A binder for this site on the LytTr DNA-binding domain-containing protein from Lachnospira faced a mixed chemical problem. Leucines, isoleucines and tyrosines on the target's helices lay beside charged and polar groups on its strands and loops, so burying the greasy surface risked stripping water from groups that would then need new partners. All structures and outcomes here were computed, and no judgment of binding was checked by experiment.

Target sequence: MNNNYTCISNEVLDELILHKVVFFKVNGHYLEVKLAMSDLKIKIRASLKTYKDRLIEKNFINPNQSIMINLLYVKEIDKVNKKVVMHTGDMIDISRDKYKEVLTQYIKYIGKYEESVDFI

Starting nanobody: QVQLQESGGGLVQPGGSLRLSCAASGSVKSLRDMGWYRQVPGKERELVATILIDGSTNFADSARGRFTISRGNAKNTVYLQMNNLKPEDTAVYYCWSWRSGLTSTDTWGQGTQVTVSS

This is the structural model for those sequences.
């Protein structure tokens, strides 16, 4: 596996196709970007705080302080271990104070697709 | 339980096209993602294409630009259109689906053989 990161600017982040992004993870002064169908390692010199509102509008949530995950790619919630399991196999810790909120947001997200598909 | 049935496999010459179909039956209203994997004997199954609950599509690099994936109106059928087929596309193609909920369940079809050979 290639451990080198491709750095991109903050302005390119605004143009990034967010529905291909599984999560943004804080690593020092950088955000590491996990893509759905690529092992390409990308990092952006940015803080999560700068982009939080935009990401929330695109169905990203914070299971802990270090990461925003895309609800589109959540596979399941592991209740026993308090983890979000992503479609990529990544397991993301849910901080204790966020657990109930994460469950509620996930149930709400999947519910809008399961019940409304044939009625609209 | 969900049951998946593939169809559309067969023998085709290089450069040709095939359309795979997968019909889901049973408890289908909670299906979230559907897609296709393929397997060459002696190797692990590899993802080819998925279509997500919001209609977004994802493709493996080997399929990008040559394959398209679509979902039927009732969302319990998925199609893989495969164009410009190459000998390395020869594999058993498995339909896959994902049942949504707090606990999730993968379901796999029985597979359909695609053979690309002159």
């Amino acid at each position: 596996m290639n451990n080198n990161y491709t750095c991109i600017s903050n302005e390119v982040l605004d143009e990034l196709i967010l529905h291909k992004v599984v999560f943004f993870k804080v690593n020092g002064h950088y955000l590491e970007v996990k893509l759905a169908m690529s092992d390409l390692k990308i990092k952006i010199r940015a803080s999560l705080k700068t982009y939080k509102d935009r990401l929330i509008e695109k169905n990203f949530i914070n299971p802990n302080q270090s990461i925003m995950i895309n609800l589109l790619y959540v596979k399941e919630i592991d209740k026993v271990n308090k983890k979000v399991v992503m479609h990529t196999g990544d397991m993301i810790d849910i901080s204790r104070d966020k657990y109930k909120e994460v469950l509620t947001q996930y149930i709400k997200y999947i519910g809008k697709y399961e019940e409304s598909v044939d009625f609209i | 339980q969900v049951q998946l049935q593939e169809s559309g496999g067969g023998l085709v010459q290089p450069g040709g096209s095939l359309r795979l179909s997968c019909a889901a039956s049973g408890s289908v209203k909670s299906l979230r993602d559907m897609g296709w994997y393929r397997q060459v004997p002696g190797k692990e199954r590899e993802l080819v294409a998925t279509i997500l609950i919001d209609g977004s599509t994802n493709f493996a690099d080997s399929a990008r630009g040559r394959f398209t994936i679509s979902r039927g109106n009732a969302k319990n059928t998925v199609y893989l259109q495969m164009n410009n087929l190459k000998p390395e596309d020869t594999a058993v193609y498995y339909c896959w689906s994902w049942r949504s909920g707090l606990t999730s369940t993968d379901t796999w079809g029985q597979g359909t053989q695609v053979t690309v050979s002159s």

Numbering runs sequentially along each chain, without an antibody scheme. Each trial was compared with the reference, the best design up to that point.

## Trial 1: R32V

The binder's R32, in CDR1, hydrogen-bonded to the target's Y106 and the backbone of L71, L72 and V74. The predicted effect of R32V was negative. The variant could not be placed reliably, perhaps because valine has neither arginine's reach nor its hydrogen-bond donors.

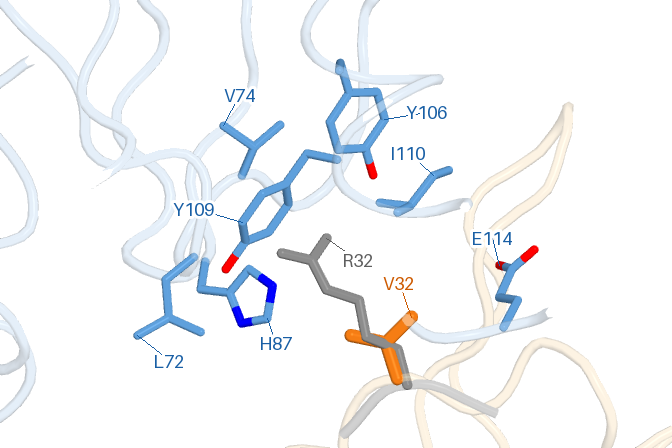
R32V, laid onto the reference pose near the target's L72, V74 and Y106, with the old side chain gray, the new one orange and target residues blue. The close-ups each come from a single predicted structure, whose polar contacts are dashed; some don't hold up in repeat predictions, and the text doesn't count them.

## Trial 2: R32V, I53W, D54I

R32V returned with two CDR2 substitutions: I53 had rested on the target's Y113, and D54 on L72 and Y113. The variant came out behind in the prediction. Its pose was again uncertain, and losing the arginine may have been explanation enough.

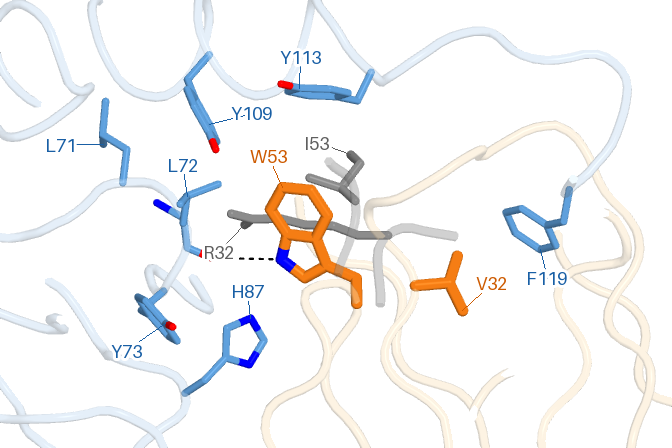
R32V and I53W with the target's L72, Y73 and Y113.

## Trial 3: T57P, W98R, S100I

In CDR2, the backbone of T57 hydrogen-bonded to the target's K20. In CDR3, W98 lay against K75 and S100 hydrogen-bonded to E114. The predicted effect was strongly positive, and this became the reference.

P57 only grazed K20, R98 lay against K75 despite their like charges, and I100 lightly touched Y106 and I110. The binder's R32 lost its bonds to the L72 and V74 backbone. Isoleucine may have suited the nonpolar helix face, but these contacts hardly explained so large a gain.

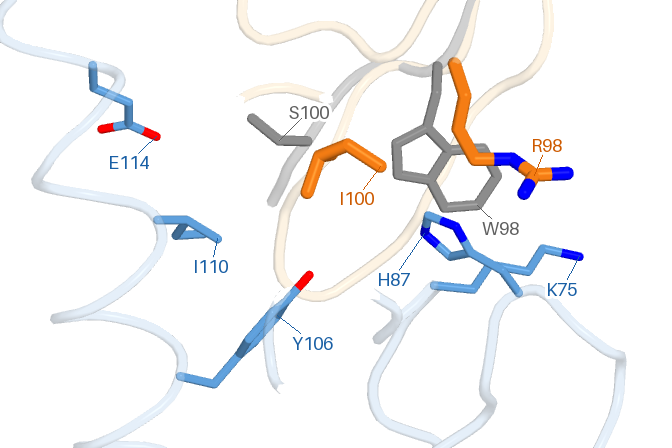
W98R and S100I with the target's K75, Y106, I110 and E114.

## Trial 4: D54F, P57L, L102W

D54 sat on the target's L72 and Y113, and P57 brushed K20. L102, in CDR3, contacted Y106 and I107 and made a backbone hydrogen bond with I77. The variant fell far behind in the prediction. No dependable pose emerged; three larger side chains may have crowded the interface.

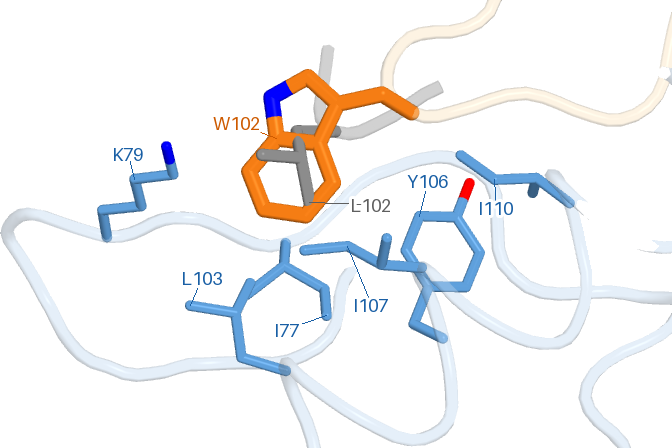
L102W among the target's I77, L103, Y106 and I107.

## Trial 5: L31D

L31, in CDR1, packed against the target's Y113 and E114. Substituting aspartate had a large negative predicted effect. D31 kept only a faint touch on Y113, and probably traded useful nonpolar packing for an unwelcome negative charge near E114.

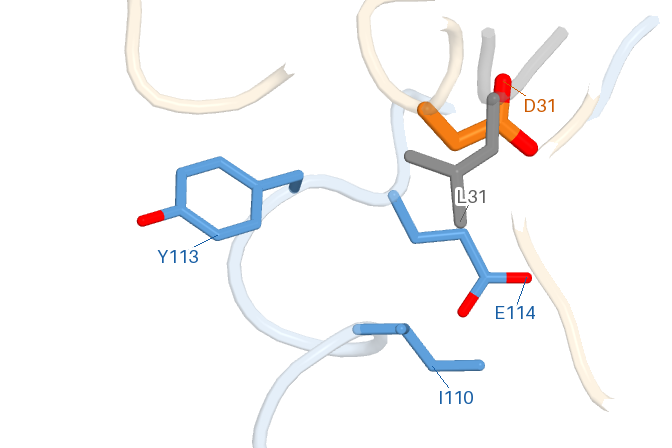
L31D beside the target's I110, Y113 and E114.

## Trial 6: K29H

K29, also in CDR1, just reached the target's E114 and V117. With histidine there, the design came out far behind in the prediction. It lacked a convincing pose. Lysine's charge may have helped near this acidic stretch, though such light contacts left the size of the loss unexplained.

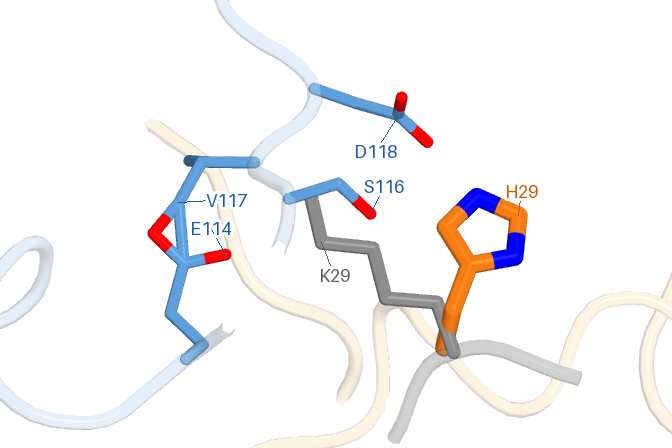
K29H near the target's E114, V117 and D118.

## Trial 7: L31T, S56D, G101D

L31 lay on the target's Y113 and E114, S56 in CDR2 skimmed H19 and L72, and the backbone of G101 in CDR3 hydrogen-bonded to Y106. The predicted effect was sharply negative. The pose was unresolved, and either the lost leucine or the added charges could have been responsible.

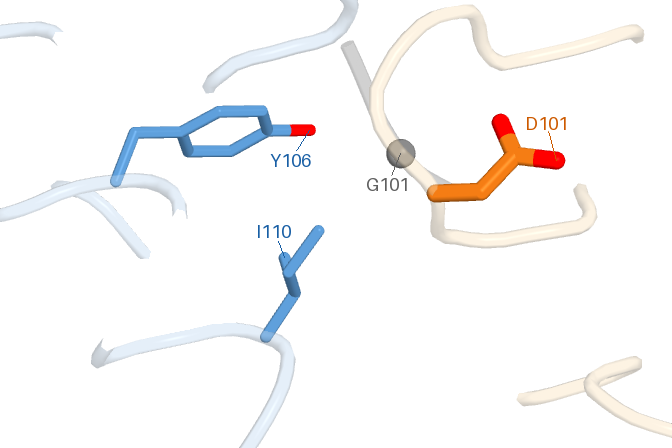
G101D beside the target's Y106 and I110.

## Trial 8: T105S

T105, in CDR3, had no lasting contact with the target. T105S came out ahead in the prediction and became the reference. Serine made no steady contact either, so any benefit was presumably indirect, perhaps through loop shape.

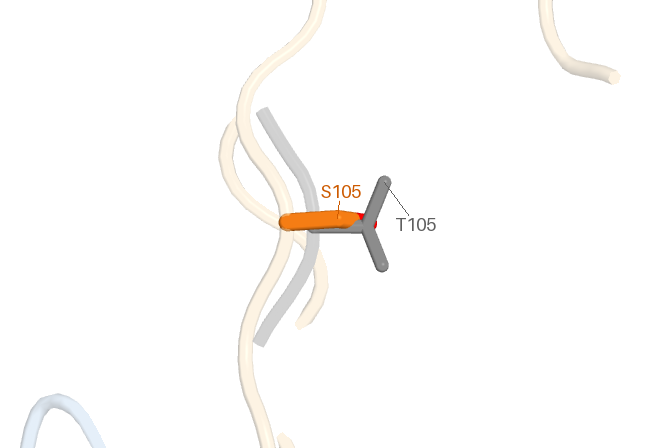
T105S, with no target residue close enough to be drawn.

## Trial 9: S30T, D33N, W96L

In CDR1, S30 grazed the target's I120. Neither D33 in the same loop nor W96 in CDR3 touched the target consistently. Together the substitutions had a negative predicted effect.

T30 brushed V117, and L96 remained out of contact. The binder's N33 and R98 gained hydrogen bonds to the target's H87, and S104 gained packing on E76. These additions did not account for the decline.

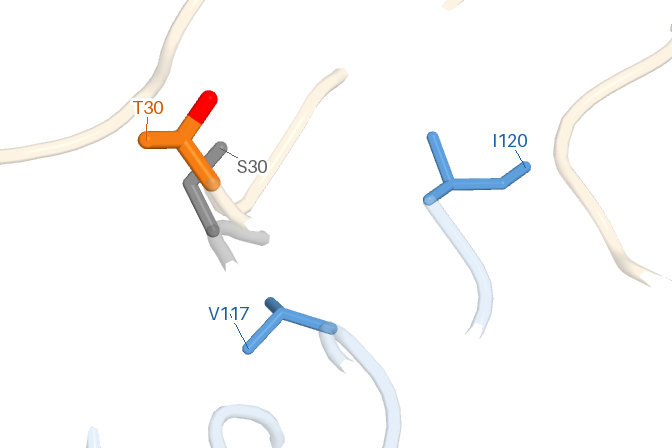
S30T near the target's V117 and I120.

## Trial 10: L31I, L52V, I100V

L31 now covered the target's I110, Y113 and E114. L52, in CDR2, lay on L72 and Y73, while I100 lightly touched V74, Y106 and I110. The prediction put this variant far behind.

The pose shifted: I31 lost steady contact, V52 kept only L72, V100 met Y113, and the binder's D54 left L72 and Y113. Even conservative changes in branching and length apparently spoiled the fit.

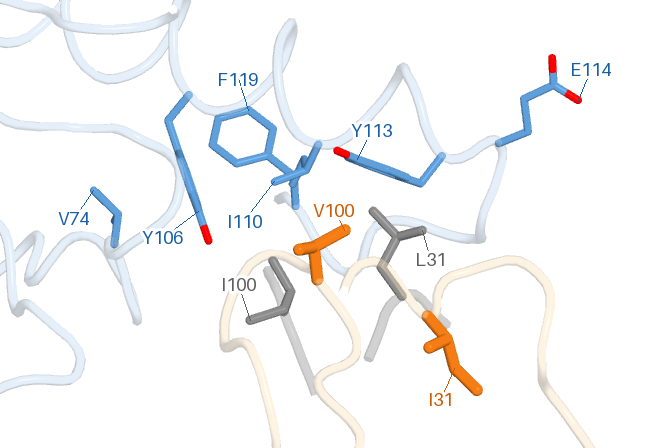
I100V and L31I with the target's Y106, I110, Y113 and E114.

## Trial 11: V28I, I53G, I100P

V28, in CDR1, skimmed the target's I120, I53 rested on Y113, and I100 brushed V74, Y106 and I110. The predicted effect was strongly negative. No reliable pose was found. Glycine removed a packing side chain and proline constrained the CDR3 backbone, either of which could have hurt.

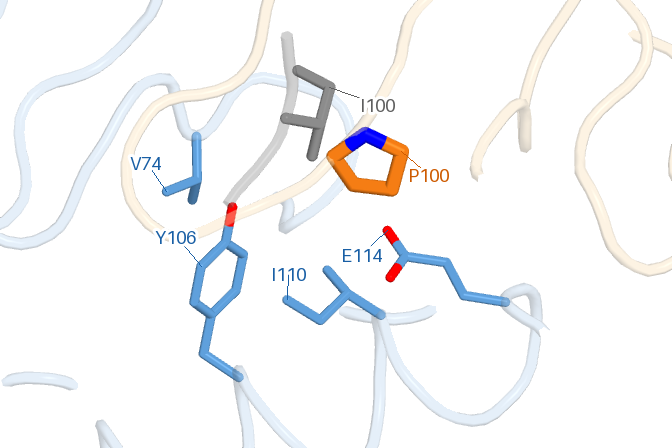
I100P near the target's V74, Y106 and I110.

## Trial 12: V28I, K29R, N58D

V28 and K29 grazed the target's tail, both at I120 and K29 also at F119. N58, in CDR2, contacted M37 and hydrogen-bonded to Y73. This combination ended far behind in the prediction.

I28 had no steady contact, while R29 formed a salt bridge with the target's E115 and D58 another with K20. However, the binder's L31 lost I110 and Y113. Salt bridges carry a desolvation cost and may not have repaid that lost packing.

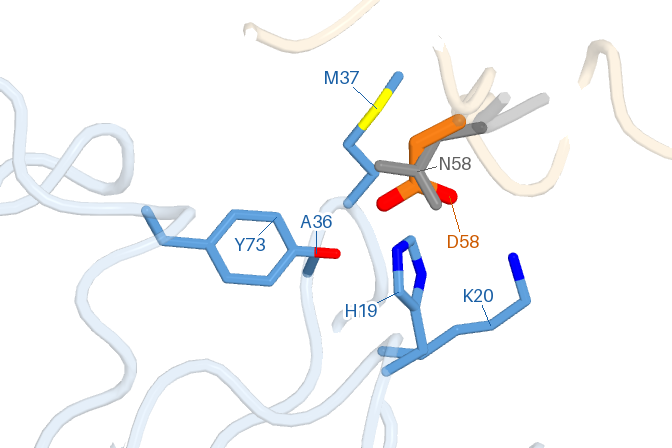
N58D with the target's K20, M37 and Y73.

## Trial 13: L31G, R98V, I100Q

L31 packed against the target's I110, Y113 and E114, R98 lay on K75, and I100 skimmed V74, Y106 and I110. A large negative effect was predicted.

G31 made a backbone hydrogen bond with Y113, V98 touched K75 without charge repulsion, and Q100 hydrogen-bonded to H87 and the L72 and V74 backbone. Once more, polar gains seemed a poor exchange for nonpolar packing.

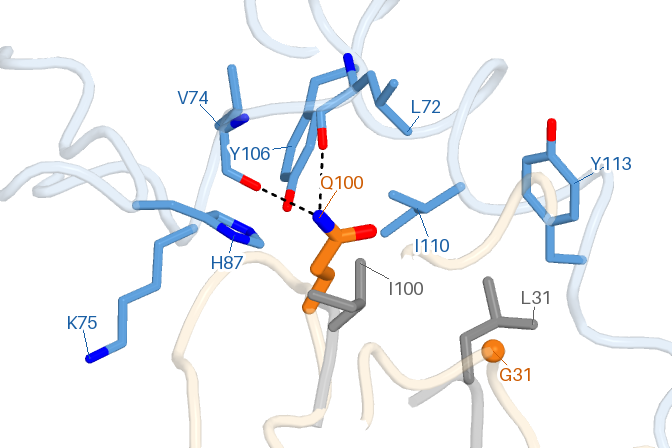
I100Q and L31G with the target's L72, V74, H87 and Y113.

## Trial 14: D33N, N58L, W96L

D33 and W96 had no steady partners, while N58 touched the target's M37 and hydrogen-bonded to Y73. The variant came out ahead in the prediction and became the reference.

In a shifted pose, L58 packed on A36, Y73 and H87, N33 hydrogen-bonded to H87, and L96 stayed out of contact. The binder's T50 and L52 also reached H87, and I53 gained I110 as L31 lost it. Since D33N and W96L had also appeared in trial 9, the difference lay in adding N58L, omitting S30T, or both. Leucine plausibly helped enclose H87.

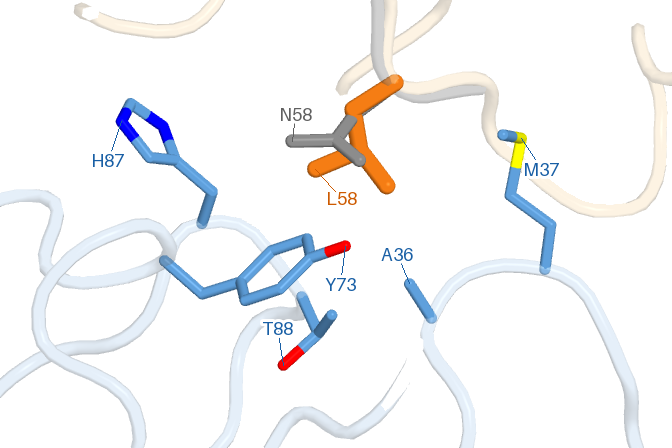
N58L, with the old binder laid onto the new pose, near the target's A36, Y73 and H87.

## Trial 15: N33D, D54N, P57T

N33 hydrogen-bonded to the target's H87, D54 hydrogen-bonded to H19 while resting on L72 and Y113, and P57 brushed M37. The predicted effect was heavily negative.

The pose moved. D33 scarcely reached H87, N54 kept the packing without the H19 bond, and T57 had no steady contact. The binder's T50 and L52 also left H87, suggesting that the cluster around it mattered.

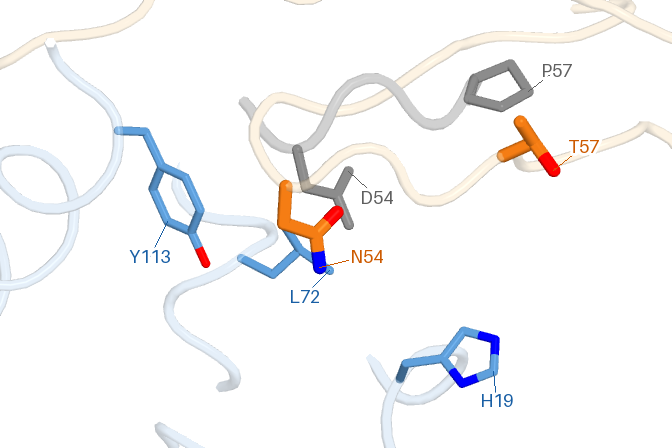
D54N and P57T with the target's H19, L72 and Y113.

## Trial 16: K29R, I53D, S56K

K29 lay on the target's V117, I53 on Y109, I110 and Y113, and S56 lightly on H19. The design dropped far behind in the prediction. Its placement was uncertain; putting aspartate into the nonpolar patch around position 53 was one likely cost.

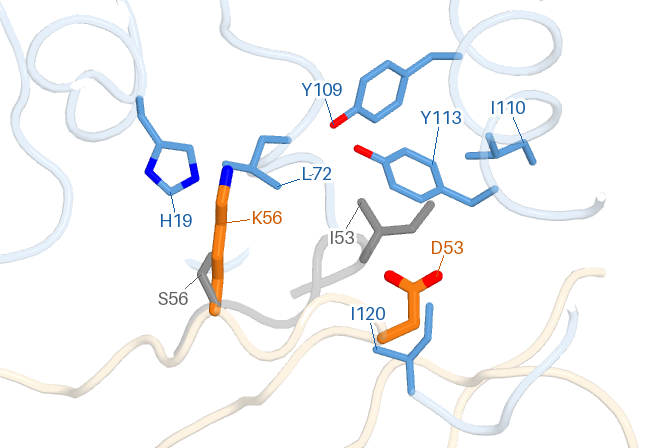
I53D and S56K, laid onto the reference pose near the target's H19, Y109, I110 and Y113.

## Trial 17: I53Y

I53 nestled against the target's Y109, I110 and Y113. For tyrosine, the predicted effect was strongly negative. Y53 packed on L72 and Y113 and hydrogen-bonded to Y109, but lost I110, and the shifted pose drew the binder's T50 off H87. The patch apparently suited isoleucine's compact shape better than a ring.

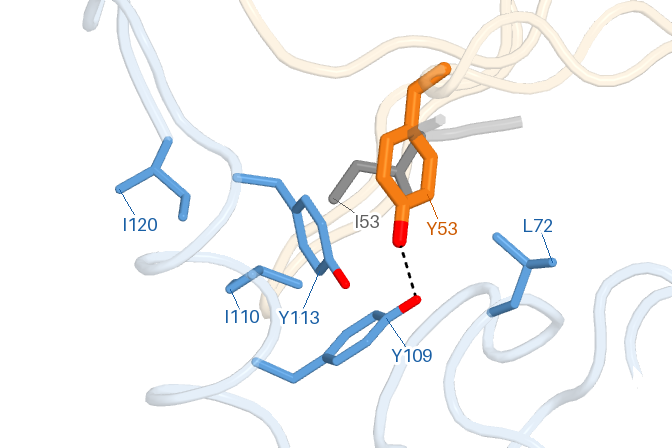
I53Y with the target's L72, Y109, I110 and Y113.

## What the predictions favor

The best design was that of trial 14, far ahead of the start in the prediction and with a confidently modelled interface. It carried D33N, T57P, N58L, W96L, W98R, S100I and T105S.

Final sequence: QVQLQESGGGLVQPGGSLRLSCAASGSVKSLRNMGWYRQVPGKERELVATILIDGSPLFADSARGRFTISRGNAKNTVYLQMNNLKPEDTAVYYCLSRRIGLTSSDTWGQGTQVTVSS

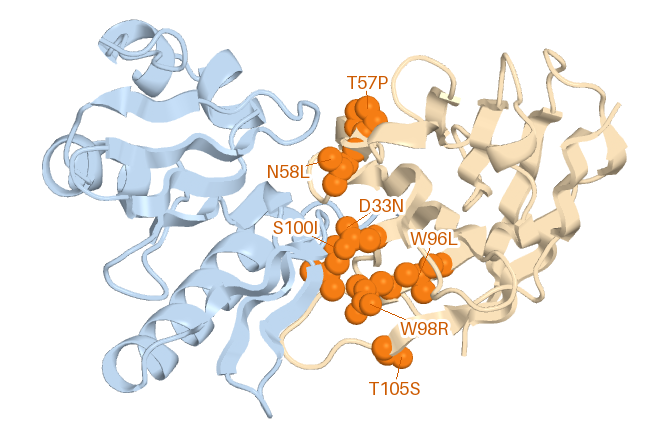
The whole final complex, with the target pale blue, the binder pale orange and side chains that differ from the start as orange spheres.

The predictions favored closely fitted aliphatic side chains on the target's helices: the binder's L31 on Y113 and E114, I53 on Y109, I110 and Y113, I100 on I110, and L102 on L103 and I107. Around the target's Y73 and H87, they favored the binder's L52 and L58, with a neutral hydrogen-bonding N33 beside H87. Polar support came from the binder's D54 to H19, and from R98 and S104 to E76. Many of these preferences rested on combined substitutions.

Single substitutions argued for keeping the binder's K29, L31, R32 and I53, although R32 ended up against the target's F119, away from its original partners. The predictions disfavored charge or altered shape at binder positions 31 and 53, and hydrogen bonds or salt bridges gained at the expense of nonpolar packing.